Mutating a nanobody against a DUF493 domain-containing protein

The target is a DUF493 domain-containing protein from unclassified Spirochaetota.

Target sequence: MIQSGMQKKEIQYPSEIIFKSIFRNKPYTIDSIRTILSENSIEQGNVSAKESSGGKFISYTISGIFYSEENLNSICNQISMLEGFMAIF

Starting nanobody, numbered sequentially rather than by an antibody scheme: QVQLVESGGGLVQAGGSLRLSCAASRRSGRILNMAWFRQAPGKEREFVAKIMIFLGITTYGDSVKGRFTISRDNAEYLVYLQMDSLKPEDTAVYYCAAGNFFSSSTGVNAFDYWGQGTQVTVSS

Modelled complex:
Amino acid sequence: MIQSGMQKKEIQYPSEIIFKSIFRNKPYTIDSIRTILSENSIEQGNVSAKESSGGKFISYTISGIFYSEENLNSICNQISMLEGFMAIF
Amino acid sequence: QVQLVESGGGLVQAGGSLRLSCAASRRSGRILNMAWFRQAPGKEREFVAKIMIFLGITTYGDSVKGRFTISRDNAEYLVYLQMDSLKPEDTAVYYCAAGNFFSSSTGVNAFDYWGQGTQVTVSS
């Protein structure tokens, strides 16, 4: 049985948003993500990394305070353009 | 250019359910938002639901909240509209729409690409 009622809620801005992105293991990706957050003035921006057990992939946990859906979409799009990008979720 | 193809429309009795699908071309430009609109004869297009493609964040029109659910399958570039508890007032042509720029708007001008529409008819 699919868990009914577990729908993503509408976000009210400003809001702290935490999301993940999966990358192939490439050098300097975490620094590139930090730069994206800082250059776009994301308040309380943070990124942390966890490697897969085989070391081929890295999961980044990305957070910050976002002031609009446009702001959040822009950041996600910029992250998705980095070398090694696989997914955001 | 993004091409959008709707399917799943049809005739259903009031209280019934339908599921619409919208397939988007993956070889076209980047899509950031996808939405459903509907248009009944003699009326303007009405916003139904929107989904932010990256994070799955959804927005619903007031007349469909609690009855309709928008969802996505990023691997297949598919967006769905599950329509439950259908009413005769839901009778309309339903359009899939997609935008490739950043916008929180639910107006028609926030979307660059449109499908051909699929008819949903709800009989009493």
């Amino acid at each position: 049985m699919i868990q009914s009622g577990m729908q993503k809620k509408e976000i009210q801005y400003p809001s702290e948003i935490i999301f993940k992105s999966i990358f192939r293991n490439k050098p300097y990706t975490i620094d590139s993500i930090r730069t994206i957050l800082s250059e776009n003035s994301i308040e309380q921006g943070n990124v942390s990394a966890k490697e897969s057990s085989g070391g081929k992939f890295i999961s980044y946990t990305i957070s910050g305070i976002f002031y609009s859906e446009e702001n959040l979409n822009s950041i996600c799009n910029q992250i998705s353009m980095l070398e090694g990008f696989m997914a955001i979720f | 250019q993004v091409q959008l193809v709707e399917s799943g429309g049809g005739l259903v009795q009031a209280g019934g359910s339908l599921r619409l699908s919208c397939a988007a071309s993956r070889r076209s430009g980047r899509i950031l938002n996808m939405a459903w609109f509907r248009q009944a004869p003699g009326k303007e297009r009405e916003f139904v639901a929107k989904i932010m493609i990256f994070l799955g964040i959804t927005t619903y029109g007031d007349s469909v909240k609690g009855r309709f659910t928008i969802s996505r399958d990023n691997a297949e570039y598919l967006v769905y509209l599950q329509m439950d508890s259908l009413k005769p007032e839901d009778t309309a042509v339903y359009y899939c729409a997609a935008g490739n720029f950043f916008s929180s708007s639910t107006g028609v001008n926030a979307f660059d690409y449109w499908g051909q529409g699929t008819q949903v008819t709800v009989s009493s």

Every structure and binding outcome here comes from computation, not from experiment.

Problem. What happens when the starting nanobody takes the mutation K50R in CDR2?

Solution. The result is a large predicted loss. Binder K50 forms a salt bridge with target E69, whereas the variant cannot be placed reliably on the target. Arginine keeps the positive charge, so its larger, flatter tip may fit poorly here. The starting design remains the current lead.

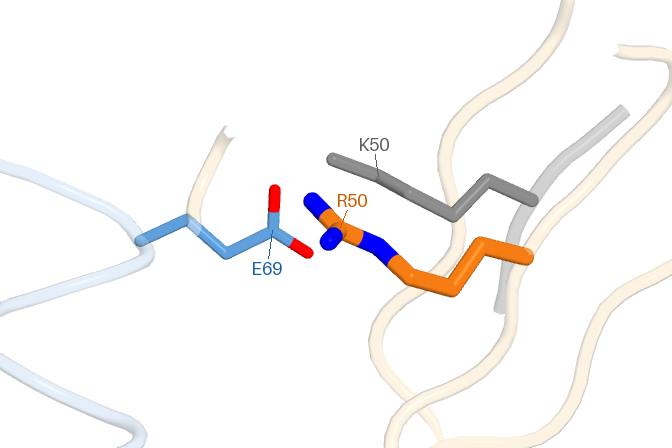
K50R beside target E69, with the old side chain in gray, the new one in orange and the target in blue. In every panel, a dashed line is a polar contact in that particular model; the text goes by what most predictions agree on, which may be fewer bonds.

Problem. How does F54G, also in CDR2, compare with the current lead?

Solution. It is predicted to impair binding severely. The ring of binder F54 lies against target C76, N77, S80 and I88, and without it no dependable binding mode emerges. Glycine probably leaves that patch uncovered and loosens the loop.

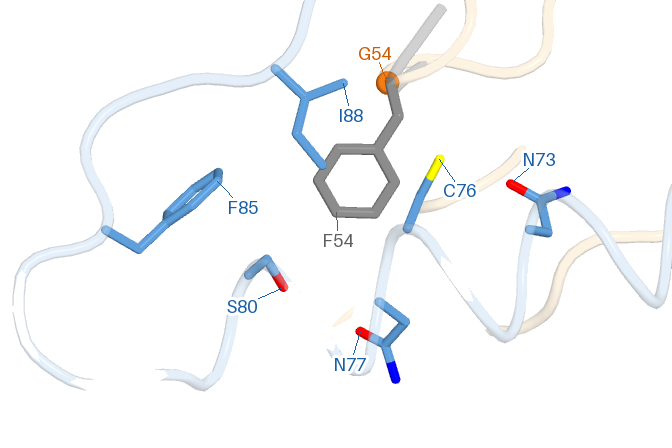
F54G laid onto the earlier pose, with target C76, N77, S80 and I88.

Problem. A variant combines L32F in CDR1, K50R in CDR2 and F102P in CDR3. How does it fare?

Solution. The modelled interaction gets much weaker. In the current lead, binder L32 touches target N77, and binder F102 covers target E70, N73, S74 and N77. The new contacts are uncertain. Since K50R is damaging alone, this says little about the other two mutations.

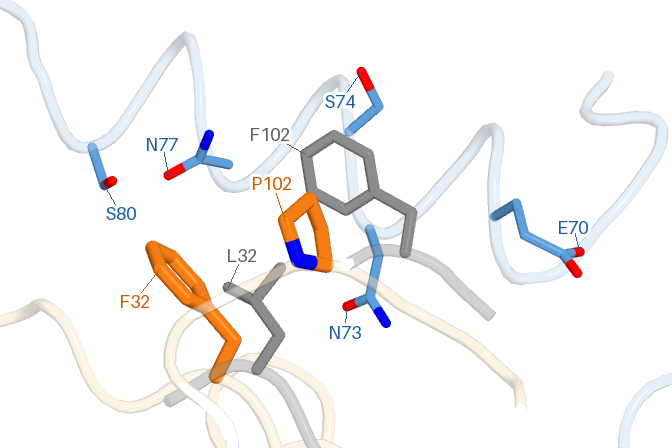
F102P and L32F near target E70, N73, S74 and N77.

Problem. What is the effect of L32W in CDR1 with F54I and L55G in CDR2?

Solution. The set is computed to be unfavorable, and its placement is unclear. Binder L55 normally nestles against target F19, L72, C76 and I88, with its backbone hydrogen-bonded to target K8. Removing that side chain and the neighboring ring plausibly costs hydrophobic packing, though the bulky tryptophan may contribute.

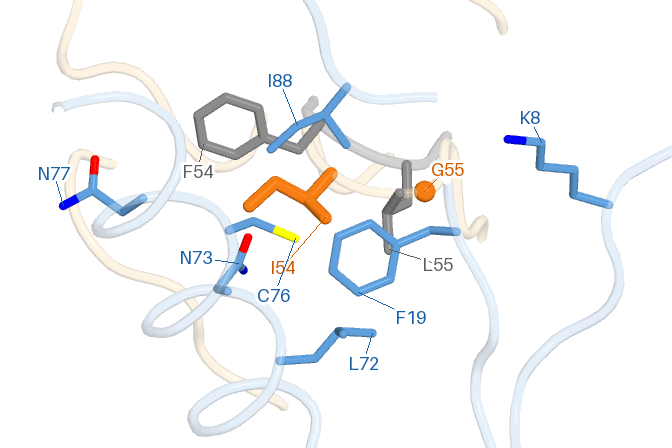
F54I and L55G laid onto the earlier pose, with target F19, L72, C76 and I88.

Problem. Which way does the prediction move with L32F, G56D and F102W, one in each CDR?

Solution. There is a large predicted loss, with no trustworthy arrangement of the complex. Binder G56 only grazes target K8. Aspartate might seem suited to a nearby lysine, but the loop may need glycine's small size or flexibility. Tryptophan at 102 could also crowd the target helix.

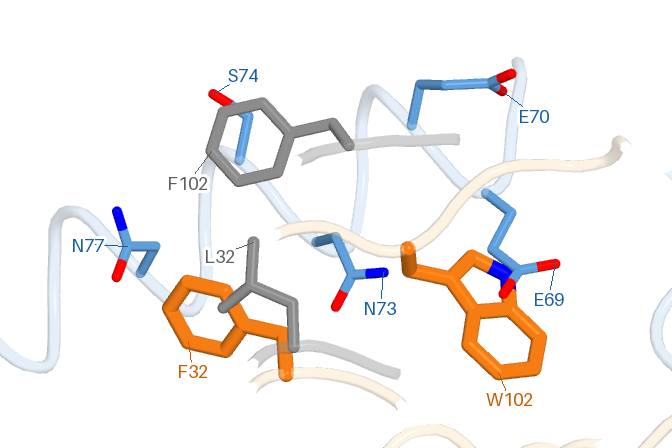
F102W and L32F near target E70, N73, S74 and N77.

Problem. What follows from L32F and N33Y in CDR1 together with F102P in CDR3?

Solution. The modelled interaction gets much stronger, and this variant becomes the current lead. Binder F32 reaches target N73 as well as N77. Binder Y33 retains the hydrogen bond to target N73 and also leans on and hydrogen-bonds to target E69. Binder P102 covers less of the helix than phenylalanine, but rests on target N73 and bonds to it through the backbone.

L32F and F102P also appear in the unfavorable variant containing K50R, so keeping K50, adding Y33, or both probably makes the difference. Tyrosine offers a ring for packing and a far-reaching hydroxyl, although its share is not isolated.

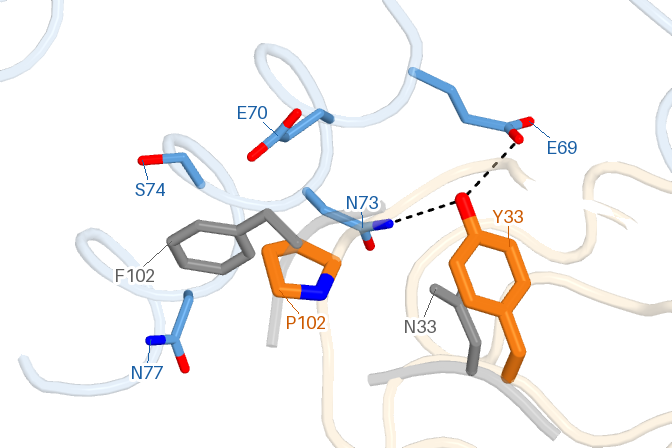
F102P and N33Y with target E69, E70, N73 and N77.

Problem. With those three mutations carried forward, what does M52G in CDR2 do?

Solution. It is predicted to be very harmful. Binder M52 sits against target L72 and N73, while glycine makes no lasting contact. The salt bridge from binder K50 to target E69 also disappears, suggesting that methionine both fills space and steadies its neighbors.

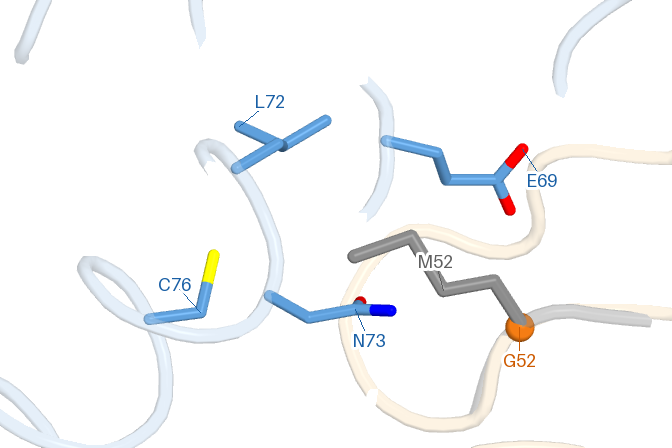
M52G facing target E69, L72, N73 and C76.

Problem. How does CDR2 respond to I51L, L55F and I57L together?

Solution. A large predicted loss follows, and the binding geometry is unresolved. In the current lead, binder I51 brushes target Q7, binder L55 fits against target F19, L72, C76 and F89, and binder I57 meets target K8 and I11. All three stay hydrophobic, so shape appears to matter at one or more of them.

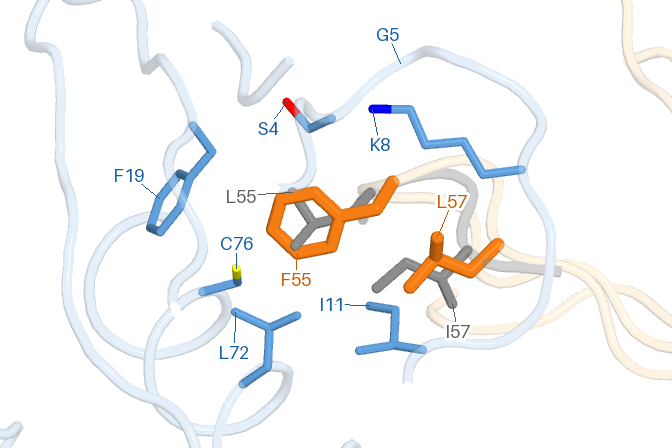
L55F and I57L among target K8, I11, F19, L72 and C76.

Problem. What is expected of Y33F in CDR1 paired with G56L in CDR2?

Solution. The pair is computed to be highly unfavorable, leaving no reliable contacts to inspect. Binder Y33 hydrogen-bonds to target E69 and N73, which a phenylalanine side chain cannot do. Binder G56 shares a backbone hydrogen bond with target K8, which leucine might distort. Either change could be responsible.

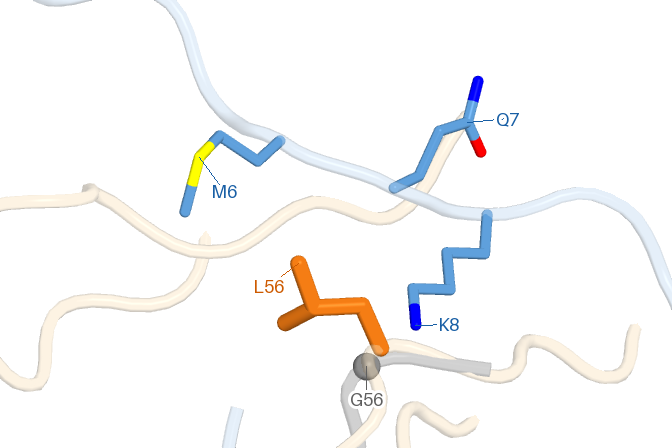
G56L alongside target M6, Q7 and K8.

Problem. A variant carries Y33G, L55I and P102F, across all three CDRs. What is the outcome?

Solution. The modelled interaction weakens sharply, and the docking becomes uncertain. Glycine removes the side chain linking target E69 and N73. Isoleucine branches earlier than leucine and may fit less well near target F19 and L72. Restoring F102 may disturb the backbone bond to target N73, but these effects cannot be separated.

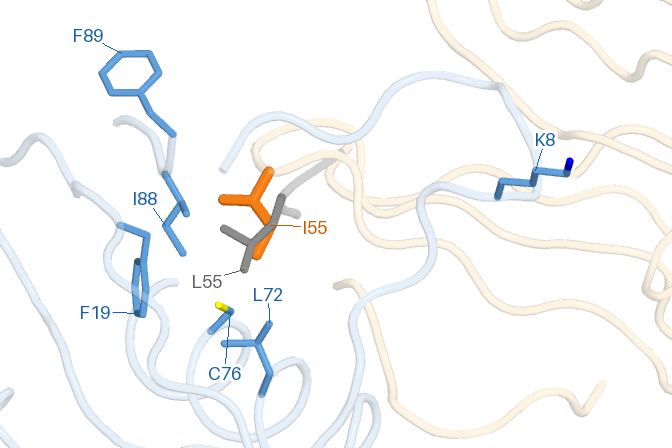
L55I with target F19, L72, C76, I88 and F89.

Problem. How does S104G in CDR3 affect the design?

Solution. It is predicted to improve binding and joins the current lead. Binder S104 rests against target E69, whereas glycine hardly reaches it, and binder M52 now makes contact with that glutamate. Removing the side chain may let nearby residues settle, though the contacts do not fully explain the gain.

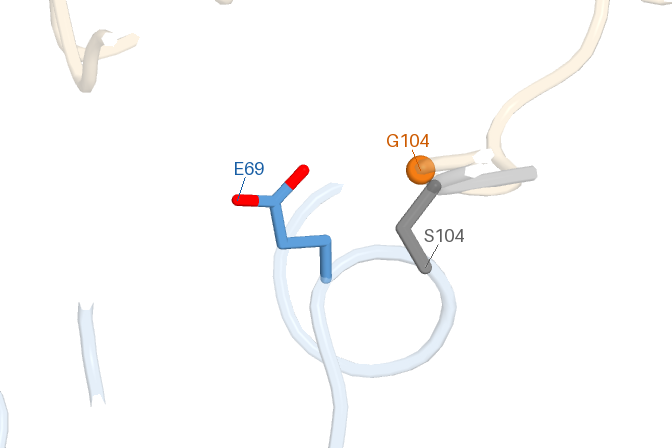
S104G next to target E69.

Problem. With G104 in place, what comes of K50Y and M52N in CDR2?

Solution. They are predicted to impair binding greatly, and no clear pose is found. Tyrosine cannot replace the salt bridge from binder K50 to target E69. Asparagine is shorter and more polar than methionine, so it probably covers target E69, L72 and N73 less well.

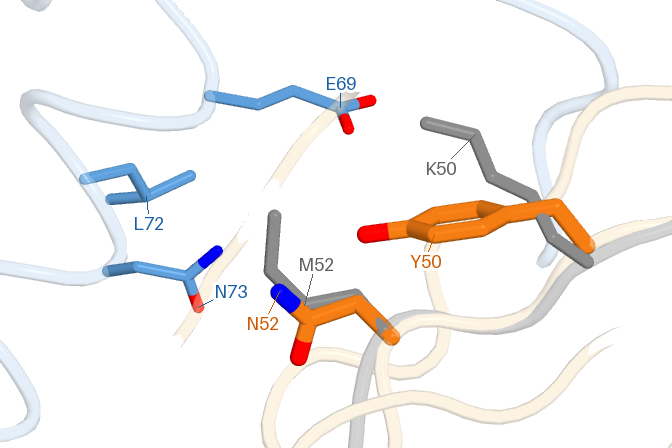
M52N and K50Y laid onto the earlier pose, with target E69, L72 and N73.

Problem. What does P102A in CDR3 do on its own?

Solution. It brings a large predicted loss. Binder P102 lies against target E70 and N73 and bonds to N73 through its backbone, while the alanine variant has no well-defined position. Alanine is smaller and less restrictive, so reduced packing or a looser loop may be the cause.

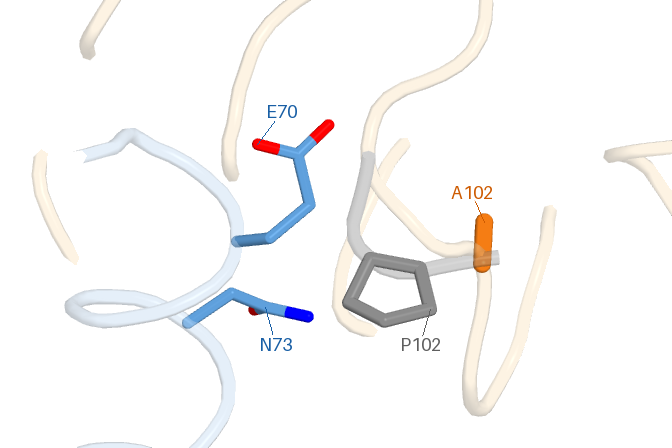
P102A beside target E70 and N73.

Problem. How do the CDR2 mutations L55N and T59E fare together?

Solution. They are predicted to be very harmful, and the new contacts cannot be assigned. Asparagine brings a polar amide to the hydrophobic patch of target F19, L72, C76 and F89. Binder T59 lies just within reach of target E69, so a glutamate there could add charge repulsion.

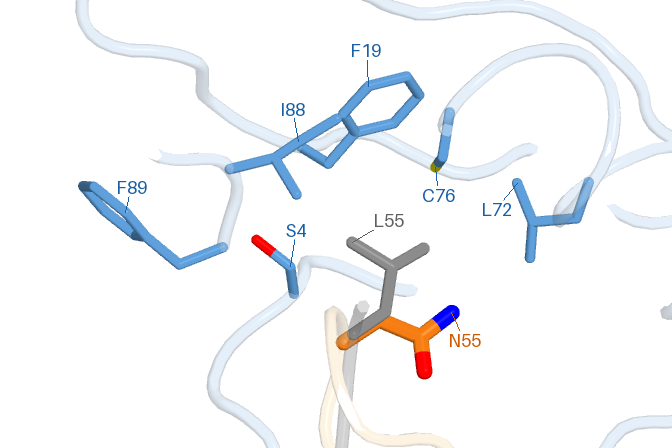
L55N laid onto the earlier pose, with target F19, L72, C76 and F89.

Problem. What results from F32S in CDR1 with F54I in CDR2?

Solution. The modelled interaction gets far weaker, with the nanobody's placement in doubt. Binder F32 covers target N73 and N77, and binder F54 covers target C76, N77, S80 and I88. The smaller replacements probably cannot span the same surface as these rings.

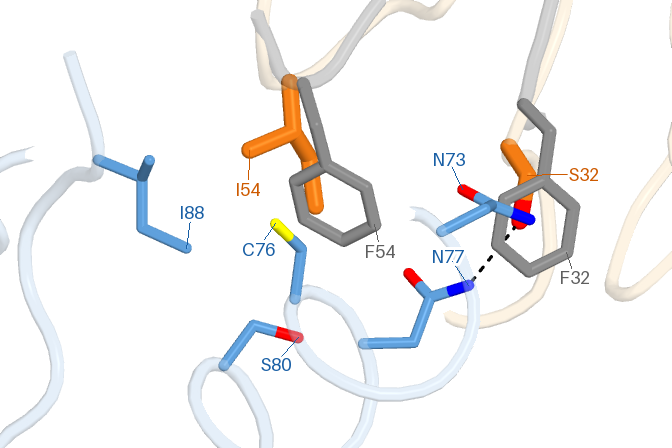
F54I and F32S near target N73, C76, N77, S80 and I88.

Problem. How does a variant with F32I in CDR1 and T58N in CDR2 compare?

Solution. It is computed to be strongly unfavorable, and the nanobody shifts on the target. Binder I32 keeps contact with target N73 but loses N77. Binder N58 touches target Q7, giving up threonine's hydrogen bonds to the backbone of target K8.

Elsewhere, binder L55 picks up target S4, and binder S103 touches and hydrogen-bonds to target E69. These additions apparently cannot offset the losses, which include the bonds from binder R30 to target N77 and S80 and the salt bridge of binder K50.

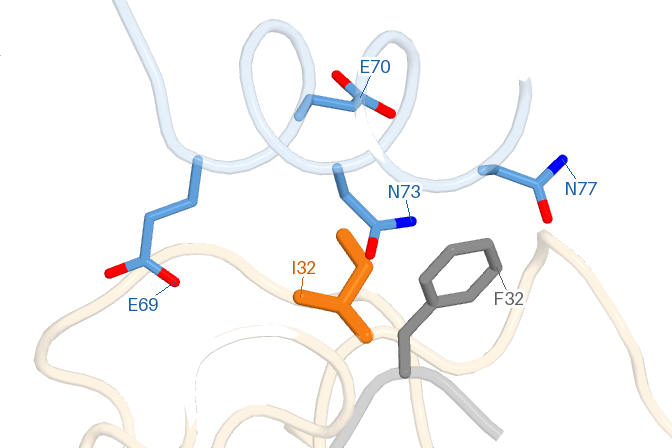
F32I with target E69, E70, N73 and N77.

Problem. What happens with Y33S, F54S and P102H, one in each CDR?

Solution. The predicted loss is large, and no convincing complex forms in the model. Serine keeps a hydroxyl at 33 but probably lacks the reach to link target E69 and N73. At 54 it removes the ring lying over target C76 and I88, while histidine at 102 changes the shape presented to target E70 and N73.

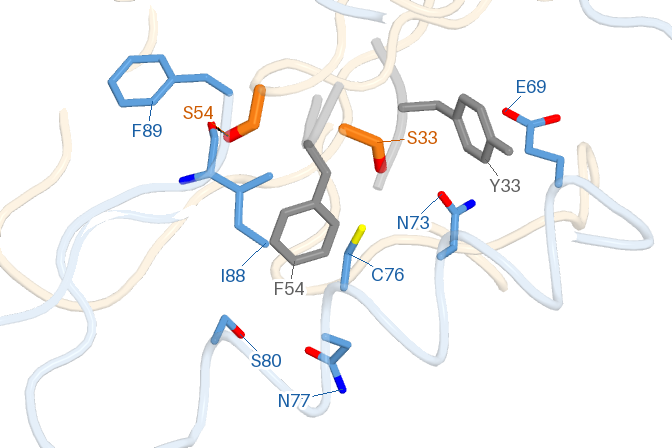
F54S and Y33S near target E69, N73, C76, N77 and I88.

Problem. What is the effect of T58P in CDR2 together with P102N in CDR3?

Solution. The pair gives a predicted gain, making this variant the current lead. Binder P58 trades threonine's hydrogen bonds to target K8 for packing along target K8, K9 and E10. Binder N102 stays against target E70 and N73, and hydrogen-bonds to N73 and to the backbone of E70.

In addition, the backbones of binder L55 and G104 gain hydrogen bonds to target K8 and E70 respectively, and binder framework residue Y60 settles against target E10. Proline may help shape CDR2 while asparagine suits the polar helix face, but neither is tested alone.

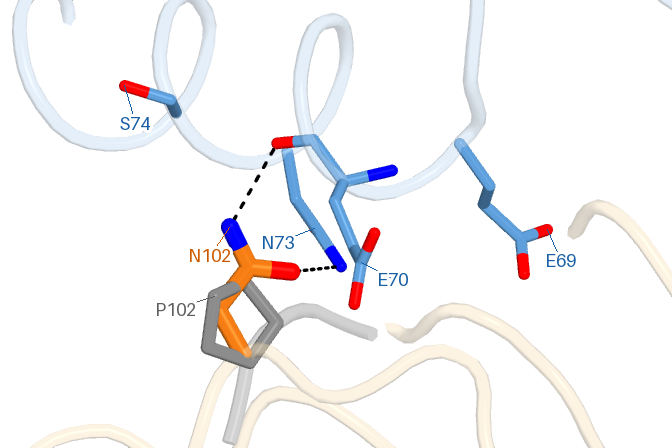
P102N with target E69, E70, N73 and S74.

That variant is the best design overall. It carries L32F, N33Y, T58P, F102N and S104G, and shows a large predicted gain over the start, with a confidently modelled interface.

Final sequence: QVQLVESGGGLVQAGGSLRLSCAASRRSGRIFYMAWFRQAPGKEREFVAKIMIFLGIPTYGDSVKGRFTISRDNAEYLVYLQMDSLKPEDTAVYYCAAGNFNSGSTGVNAFDYWGQGTQVTVSS

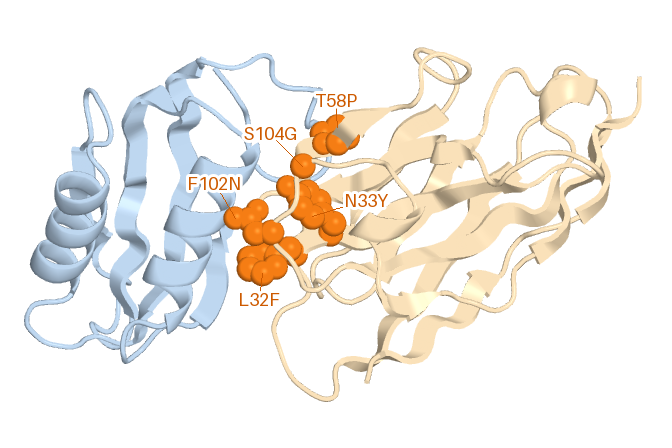
The whole final complex, with the target in pale blue, the binder in pale orange and side chains that differ from the start as orange spheres.

Against this target, the predictions favor a binder that covers a hydrophobic patch while satisfying the polar helix face beside it. The packing comes from an aromatic ring at binder position 54 over target C76 and I88, leucine at 55 against target F19, L72, C76 and F89, and methionine at 52 across target E69, L72 and N73. On the polar face, they favor lysine at 50 for target E69, tyrosine at 33 linking target E69 and N73, and phenylalanine at 32 over target N73 and N77.

Around that core, the favored binder has glycine at 104, proline at 58 along the target's K8 to E10 loop, and a compact residue at 102 that both packs and hydrogen-bonds, such as asparagine or, through its backbone, proline. The choices at 32, 33, 55 and 58, and that of asparagine at 102, rest on combined mutations and are less certain.

The predictions argue most directly against arginine at 50, glycine at 52 or 54, and alanine at 102. More tentatively, they discourage removing the hydroxyl or ring of binder Y33, shrinking F32, changing the shape or polarity of L55, and adding a side chain at G56.